Biochemist: The target is a UPF0033 domain-containing protein from Streptobacillus: MIEECFGEICPIPFLKFEKIFKEINTGENFTIIVDHSCAKVKIENFCKNKNIRFKIFEPINGIWEITVWK

The starting nanobody, numbered sequentially, is: QVQLQESGGGLVQAGDSLRLSCAASGRTISSLYVGWFRQAPGKEREFVAASSRYSYYADSVKGRFTISRNNAKNTVYLQMNSLKPEDTAVYYCVARDSSTGGPLSKEENFDYWGQGTQVTVSS

Predicted starting complex, target first:
Amino acid sequence: MIEECFGEICPIPFLKFEKIFKEINTGENFTIIVDHSCAKVKIENFCKNKNIRFKIFEPINGIWEITVWK
Amino acid sequence: QVQLQESGGGLVQAGDSLRLSCAASGRTISSLYVGWFRQAPGKEREFVAASSRYSYYADSVKGRFTISRNNAKNTVYLQMNSLKPEDTAVYYCVARDSSTGGPLSKEENFDYWGQGTQVTVSS
Repeated sequence: MIEECFGEICPIPFLKFEKIFKEINTGENFTIIVDHSCAKVKIENFCKNKNIRFKIFEPINGIWEITVWK
Repeated sequence: QVQLQESGGGLVQAGDSLRLSCAASGRTISSLYVGWFRQAPGKEREFVAASSRYSYYADSVKGRFTISRNNAKNTVYLQMNSLKPEDTAVYYCVARDSSTGGPLSKEENFDYWGQGTQVTVSS
């Protein structure tokens, strides 16, 4: 599952991330794509603080693919 | 070890469409990030398109070219529509491990390269 957040600024991508994370089941994953550094940092920090497994990939400068496992 | 073999290049007229194919062997493309670079005569090699979990394009081809995959055939495609003379180049299929870092727009970040297929667009 991929959620695209192109052009969206804080807090919108983070709110979408939280909703998806609550809705998925244990053992599932999803990818959220953001193009604003504020959103990338907020999602990254949330995952770190909650010990949530994640990976961040920057395929193009200023675009981040954040994959999260539950 | 991944081997890549392009096909589908040729001579076409401006406005035509062409589909390039890239057969991969050695590993399934589902574990790879894949893409296309091109090199026109006398120019540096340039990024065209790449596919990670999402597809990305150079500005010069966005809206005209589409990268796609057929995992069952272990094959990557580049659909090229509305071709222009400036699209004339040797097109290279590329791949890298999905676990490695670095931008998809940089040729040095791809470990596996095809031999290339010539596309020539006449006016």

Structural biologist: All the structures and binding effects discussed here are inferred by computation, not observed.

Biochemist: What happens with the nanobody's Tyr56 to Pro in CDR2, together with Gly102 to Leu in CDR3?

Structural biologist: The predicted effect is strongly negative, with no reliable binding arrangement. Tyr56 lies against the target's Pro59, Ile60, Ile63 and Glu65, and hydrogen-bonds to Glu65, while Gly102 only grazes Phe57 and Glu58. Proline lacks tyrosine's reach and hydroxyl, but either mutation could be responsible.

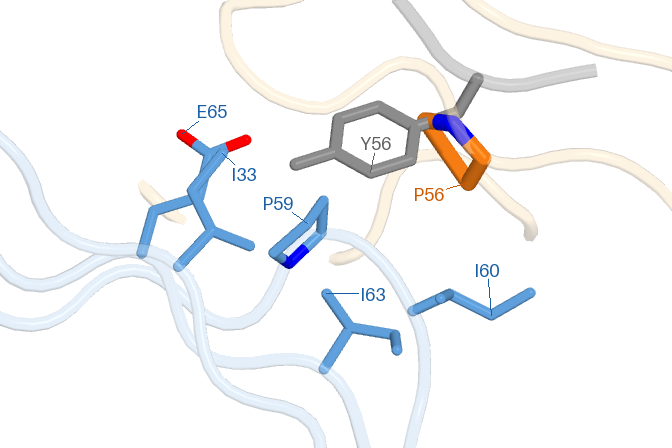
Tyr56 to Pro, with the old side chain gray, the new one orange, and target residues Ile33, Pro59, Ile60, Ile63 and Glu65 blue. The close-ups each come from a single predicted structure, whose polar contacts are dashed; the text goes by what most predictions agree on, which may be fewer bonds.

Biochemist: And Tyr54 to Ser, in CDR2?

Structural biologist: Predicted affinity is higher, and this becomes the working design. Serine gives up the ring's packing on the target's Glu4, Phe6 and Ile33 but still hydrogen-bonds to Glu4. The nanobody's Arg53 gains packing and a backbone hydrogen bond with Glu65, and its Tyr56 reaches Phe6. Perhaps a less crowded loop settles more easily.

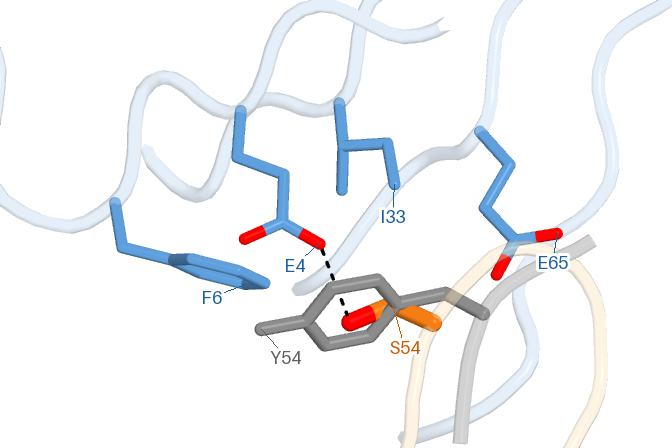
Tyr54 to Ser, beside target Glu4, Phe6, Ile33 and Glu65.

Biochemist: What does Tyr56 to Arg do?

Structural biologist: This design is far less likely to bind, by the model, and has no convincing placement. Arginine could in principle pair with the target's Glu65, but a flexible, charged chain is probably a poor substitute for a ring among Phe6, Pro59, Ile60 and Ile63.

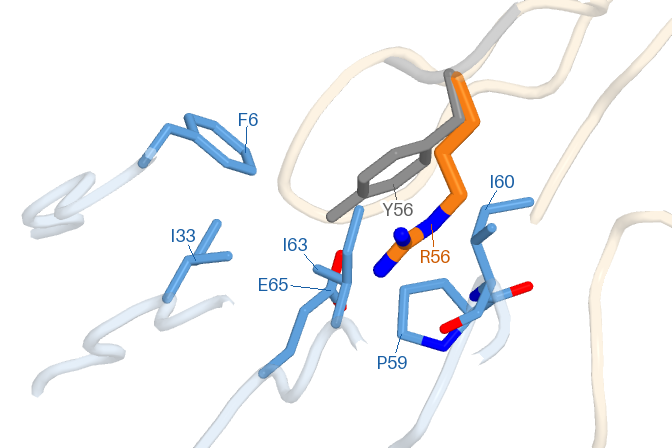
Tyr56 to Arg, overlaid on the earlier design's pose, with target Phe6, Pro59, Ile60, Ile63 and Glu65.

Biochemist: How about Arg96 to Met, in CDR3?

Structural biologist: The modelled interface deteriorates. Arginine only brushes the target's Phe57, and methionine makes no lasting contact. So small a change hardly explains the result; the positive charge may matter, either near this acidic surface or within the nanobody.

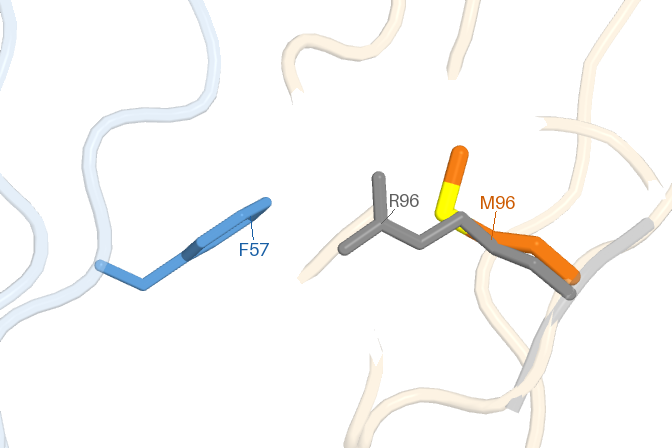
Arg96 to Met, near target Phe57.

Biochemist: And Arg53 to Ile, in CDR2?

Structural biologist: That is predicted to be neutral, so Arg53 stays. Isoleucine keeps the packing on the target's Ile2, Thr31 and Glu65 and adds Ile33, but the hydrogen bond to Thr31 and the backbone bond to Glu65 disappear. Nonpolar gains may roughly offset polar losses.

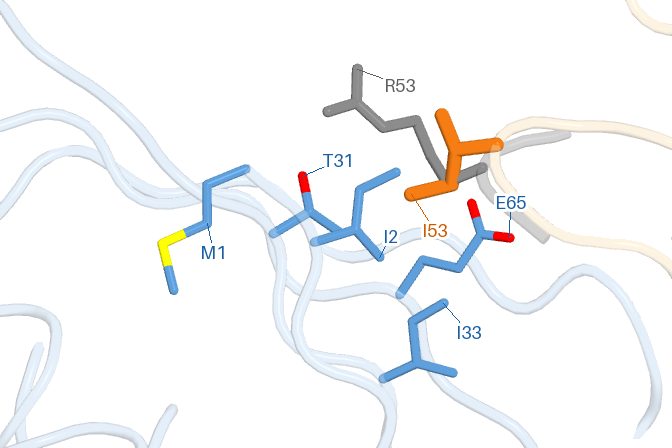
Arg53 to Ile, among target Ile2, Thr31, Ile33 and Glu65.

Biochemist: What comes of Pro103 to Phe, in CDR3?

Structural biologist: The modelled interface improves, and Phe103 joins the working design. Proline only skims the target's Glu58 and Pro59, whereas phenylalanine rests on Glu58, Ile60 and Asn61. The broad ring seems to cover this loop well enough to outweigh the loss of packing between the nanobody's framework Phe47 and Ile60.

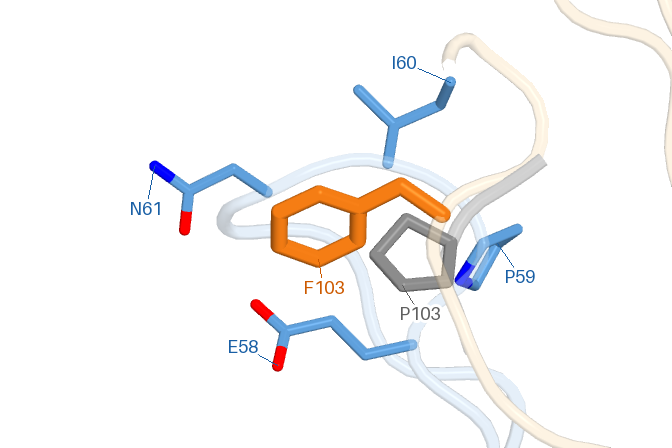
Pro103 to Phe, along target Glu58, Pro59, Ile60 and Asn61.

Biochemist: Back in CDR2, what about Ser54 to Trp?

Structural biologist: Predicted affinity is much lower, and no dependable complex emerges. Serine hydrogen-bonds to the target's Glu4 and, through its backbone, to Glu65. The bulky indole may not fit with the loop's other side chains as they stand.

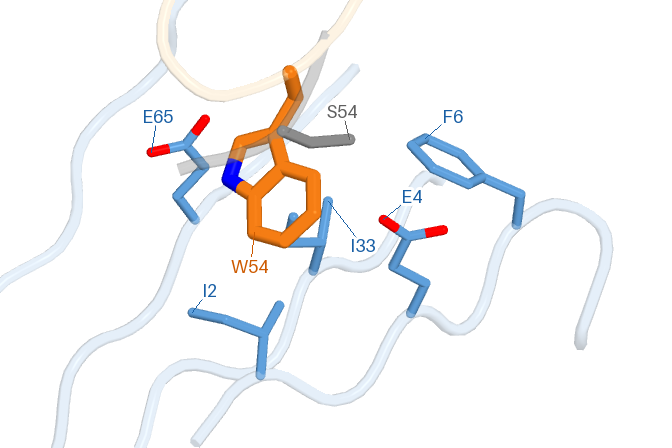
Ser54 to Trp, with target Ile2, Glu4, Phe6, Ile33 and Glu65.

Biochemist: How does Tyr56 to Ile fare?

Structural biologist: It is predicted to be highly deleterious, leaving the binding arrangement uncertain. Isoleucine is nonpolar, like the target's Phe6, Pro59, Ile60 and Ile63, but it is shorter than tyrosine and cannot hydrogen-bond to Glu65. The site appears to need both a flat ring and a polar tip.

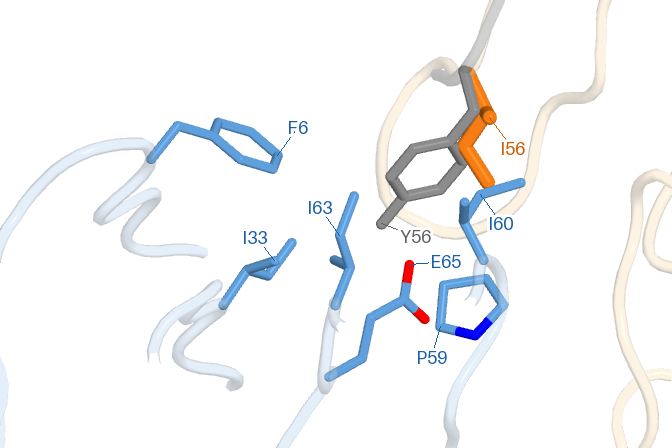
Tyr56 to Ile, superimposed on the earlier design's pose, with target Phe6, Pro59, Ile60, Ile63 and Glu65.

Biochemist: And Tyr33 to Lys, in CDR1?

Structural biologist: The predicted effect is sharply negative; the nanobody cannot be placed with confidence. Tyr33 sits against the target's Phe57, and lysine probably cannot reproduce that ring-to-ring packing.

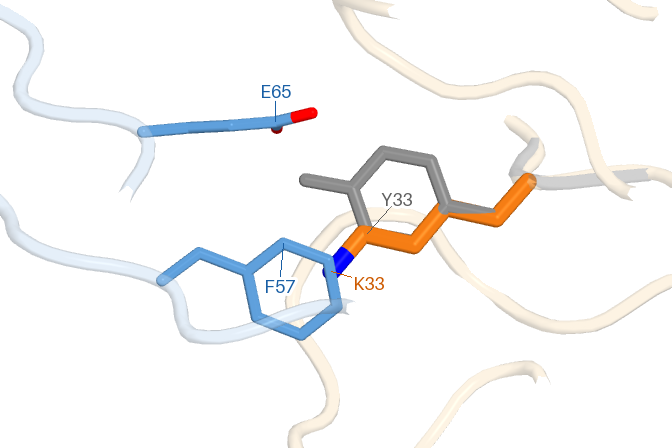
Tyr33 to Lys, laid onto the earlier design's pose, near target Phe57 and Glu65.

Biochemist: What about Ser52 to Gln, in CDR2?

Structural biologist: Binding becomes far less likely, by the model, which settles on no trustworthy complex. Ser52 hydrogen-bonds to the target's Glu65. Glutamine can donate such a bond too, so its extra length is the likelier problem.

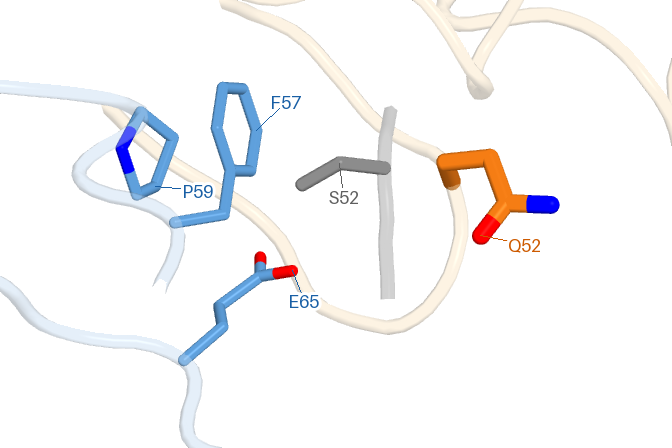
Ser52 to Gln, beside target Phe57, Pro59 and Glu65.

Biochemist: Suppose Tyr33 to His is combined with Phe103 to Pro?

Structural biologist: Predicted affinity is lower. Histidine still packs on the target's Phe57, but proline gives up the ring's hold on Glu58, Ile60 and Asn61. The nanobody's Phe47 returns to Ile60 and its Arg53 meets Ile2, while Ser54 loses its backbone bond to Glu65. The earlier comparison at 103 points toward proline, though histidine may contribute.

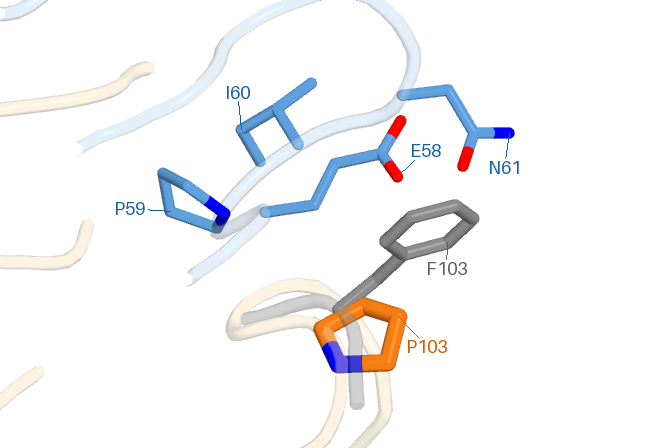
Phe103 to Pro, along target Glu58, Pro59, Ile60 and Asn61.

Biochemist: And Ser54 to Val?

Structural biologist: The predicted effect is negative. Valine packs on the target's Ile2, Glu4 and Ile33, and the nanobody's Arg53 reaches Ile2. However, the hydrogen bond to Glu4 goes, as do the backbone bonds from positions 53 and 54 to Glu65. This modest packing apparently cannot repay those losses.

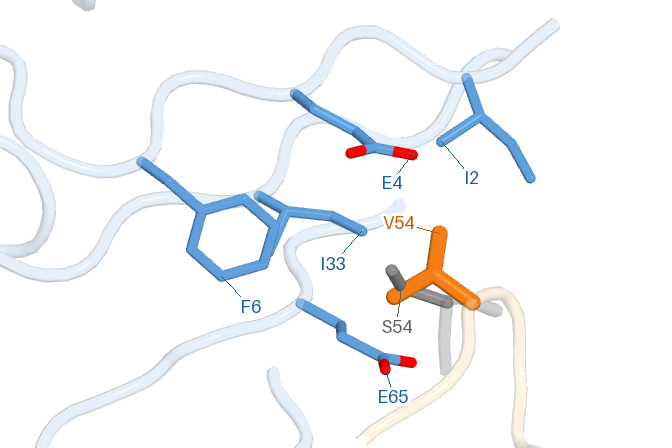
Ser54 to Val, among target Ile2, Glu4, Phe6, Ile33 and Glu65.

Biochemist: What happens with Arg96 to Lys plus Ser105 to Leu, both in CDR3?

Structural biologist: The modelled interface deteriorates severely. Lysine loses arginine's faint touch on the target's Phe57, while leucine packs on Ile60, where serine only grazed Pro59 and Ile60. Those contacts don't account for so large a drop, and this design cannot separate the two mutations.

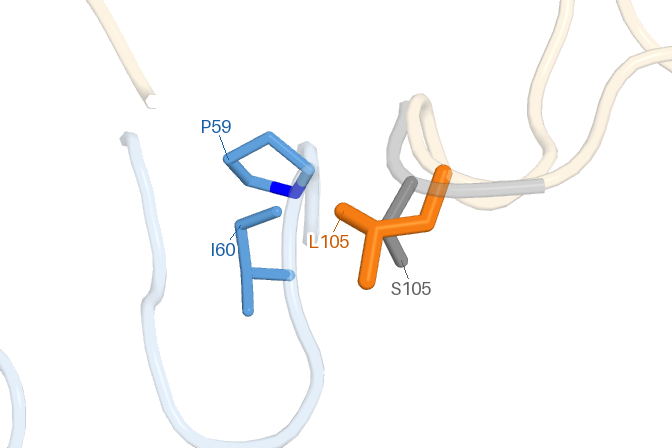
Ser105 to Leu, near target Pro59 and Ile60.

Biochemist: How about Arg53 to Ala together with Ser54 to Trp?

Structural biologist: The pair is predicted to be beneficial, and both enter the working design. Alanine gives up arginine's contacts with the target's Thr31 but keeps the packing and backbone bond with Glu65. Tryptophan trades serine's hydrogen bonds for a spread across Ile2, Glu4, Phe6 and Ile33. Elsewhere in the nanobody, Tyr33 gains a hydrogen bond to Lys55, Ser52 packs on Phe57, and Tyr56 packs on Glu65.

Tryptophan fared very badly beside Arg53, so alanine probably makes room for it. Crowding might also explain why serine outdid tyrosine earlier.

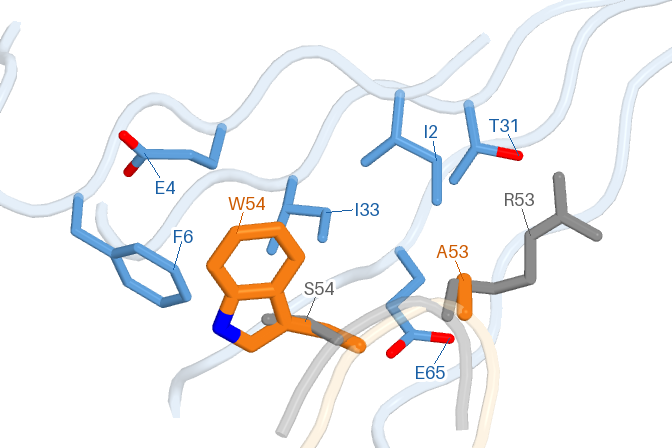
Arg53 to Ala and Ser54 to Trp, with target Ile2, Glu4, Phe6, Thr31, Ile33 and Glu65.

Biochemist: And Trp54 to Phe, with Leu104 to Trp in CDR3?

Structural biologist: Predicted affinity falls steeply. Phenylalanine keeps the target's Glu4, Phe6 and Ile33 but misses Ile2, and the nanobody's Ala53 trades packing on Glu65 for Ile2 and Thr31. Trp104 retains leucine's packing on Phe57 and Pro59 and its backbone-to-backbone bond with Pro59, and adds Ile60. With so much preserved, the contacts leave the size of the loss unexplained, and neither mutation can be singled out.

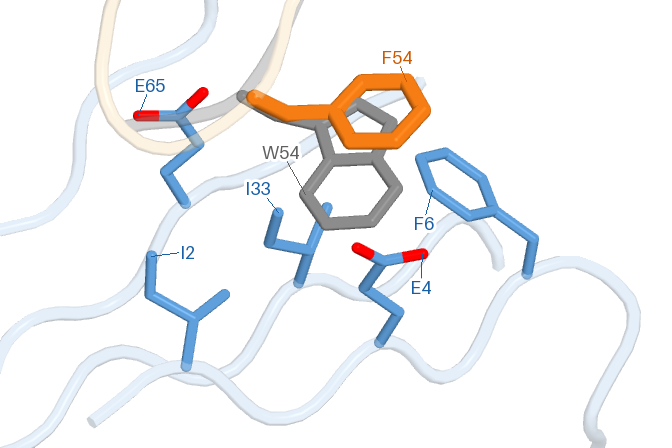
Trp54 to Phe, against target Ile2, Glu4, Phe6, Ile33 and Glu65.

Biochemist: What does Phe103 to Pro do by itself?

Structural biologist: It is predicted to be deleterious. Close packing across the target's Glu58, Pro59, Ile60 and Asn61 shrinks to a light touch on the first two. The nanobody's Phe47 regains Ile60, but Tyr33 loses its bond to Lys55 and Ser52 its packing on Phe57. The ring may therefore help seat the other loops too.

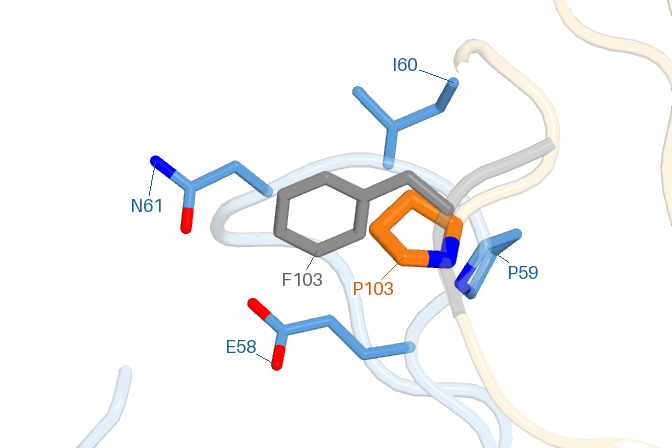
Phe103 to Pro, beside the target loop of Glu58, Pro59, Ile60 and Asn61.

Biochemist: And Tyr33 to His, with Ser55 to Asn in CDR2?

Structural biologist: Predicted affinity is about the same, so neither is kept. Histidine maintains packing on the target's Phe57 without the bond to Lys55, and the nanobody's position 55 makes no persistent contact either way. Ser52 also loses packing on Phe57, and Ala53 and Tyr56 on Glu65. Given the result with lysine, a ring at 33 seems more important than its hydrogen bond.

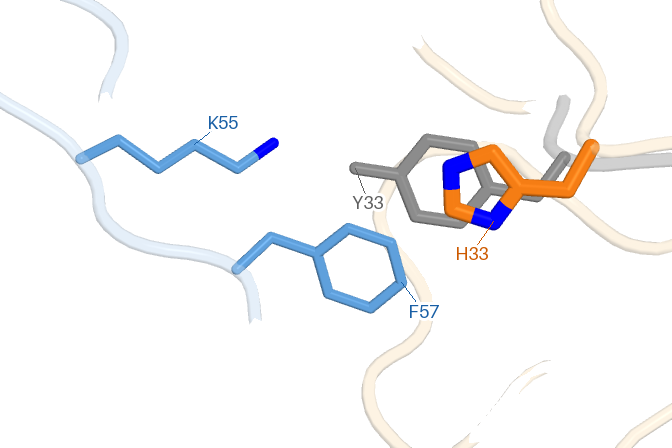
Tyr33 to His, next to target Lys55 and Phe57.

Biochemist: What about Arg96 to Lys alone?

Structural biologist: The predicted effect is negligible, and arginine stays. Like methionine, lysine loses the glancing contact with the target's Phe57, but it keeps the charge, which may be why it is tolerated. That casts suspicion on Leu105 in the earlier pair, although the surrounding sequence has since changed.

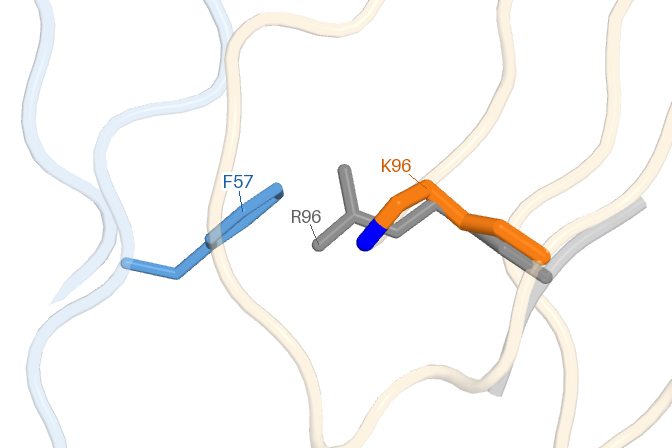
Arg96 to Lys, near target Phe57.

Biochemist: Which design comes out best overall?

Structural biologist: The one with Ala53, Trp54 and Phe103. Its modelled interface is confident, and it is predicted to bind far better than the starting nanobody: QVQLQESGGGLVQAGDSLRLSCAASGRTISSLYVGWFRQAPGKEREFVAASSAWSYYADSVKGRFTISRNNAKNTVYLQMNSLKPEDTAVYYCVARDSSTGGFLSKEENFDYWGQGTQVTVSS

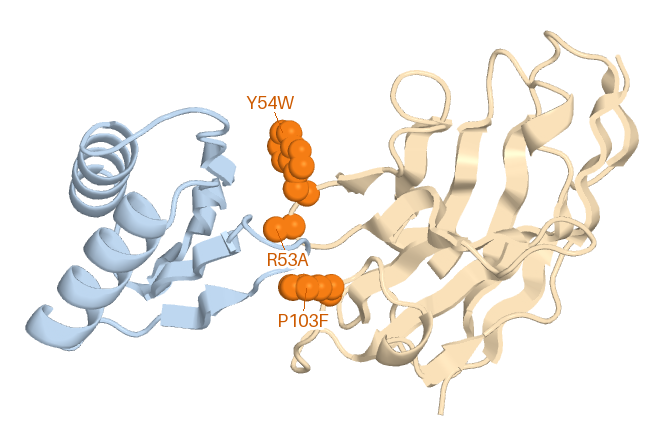
The whole final complex, with the target pale blue, the nanobody pale orange and the side chains that differ from the start as orange spheres.

Biochemist: So what does this target want from a binder?

Structural biologist: The predictions favor rings over its exposed strands and the adjoining loop, anchored by hydrogen bonds to its Glu65. In CDR2, that means a small serine at 52 and a tyrosine at 56, both bonding to Glu65, with the tyrosine also covering Pro59, Ile60 and Ile63. Tryptophan at 54 suits the target's Ile2, Glu4, Phe6 and Ile33 when its neighbor at 53 is alanine; beside arginine, serine is preferred.

CDR1 needs a ring at 33 against the target's Phe57. In CDR3, the predictions favor phenylalanine at 103 along the target's Glu58 to Asn61, and a positive side chain at 96. The best design also keeps Leu104 on Phe57 and Pro59, with backbone bonds from Leu104 to Pro59 and from Ser98 to Lys55.

They argue against replacing Tyr56, lengthening Ser52, putting lysine at 33 or proline at 103, and crowding 53 and 54 with two large side chains. Extra nonpolar contact is not enough by itself: designs carrying Val54, Trp104 or Leu105 all add some, yet have lower predicted affinity.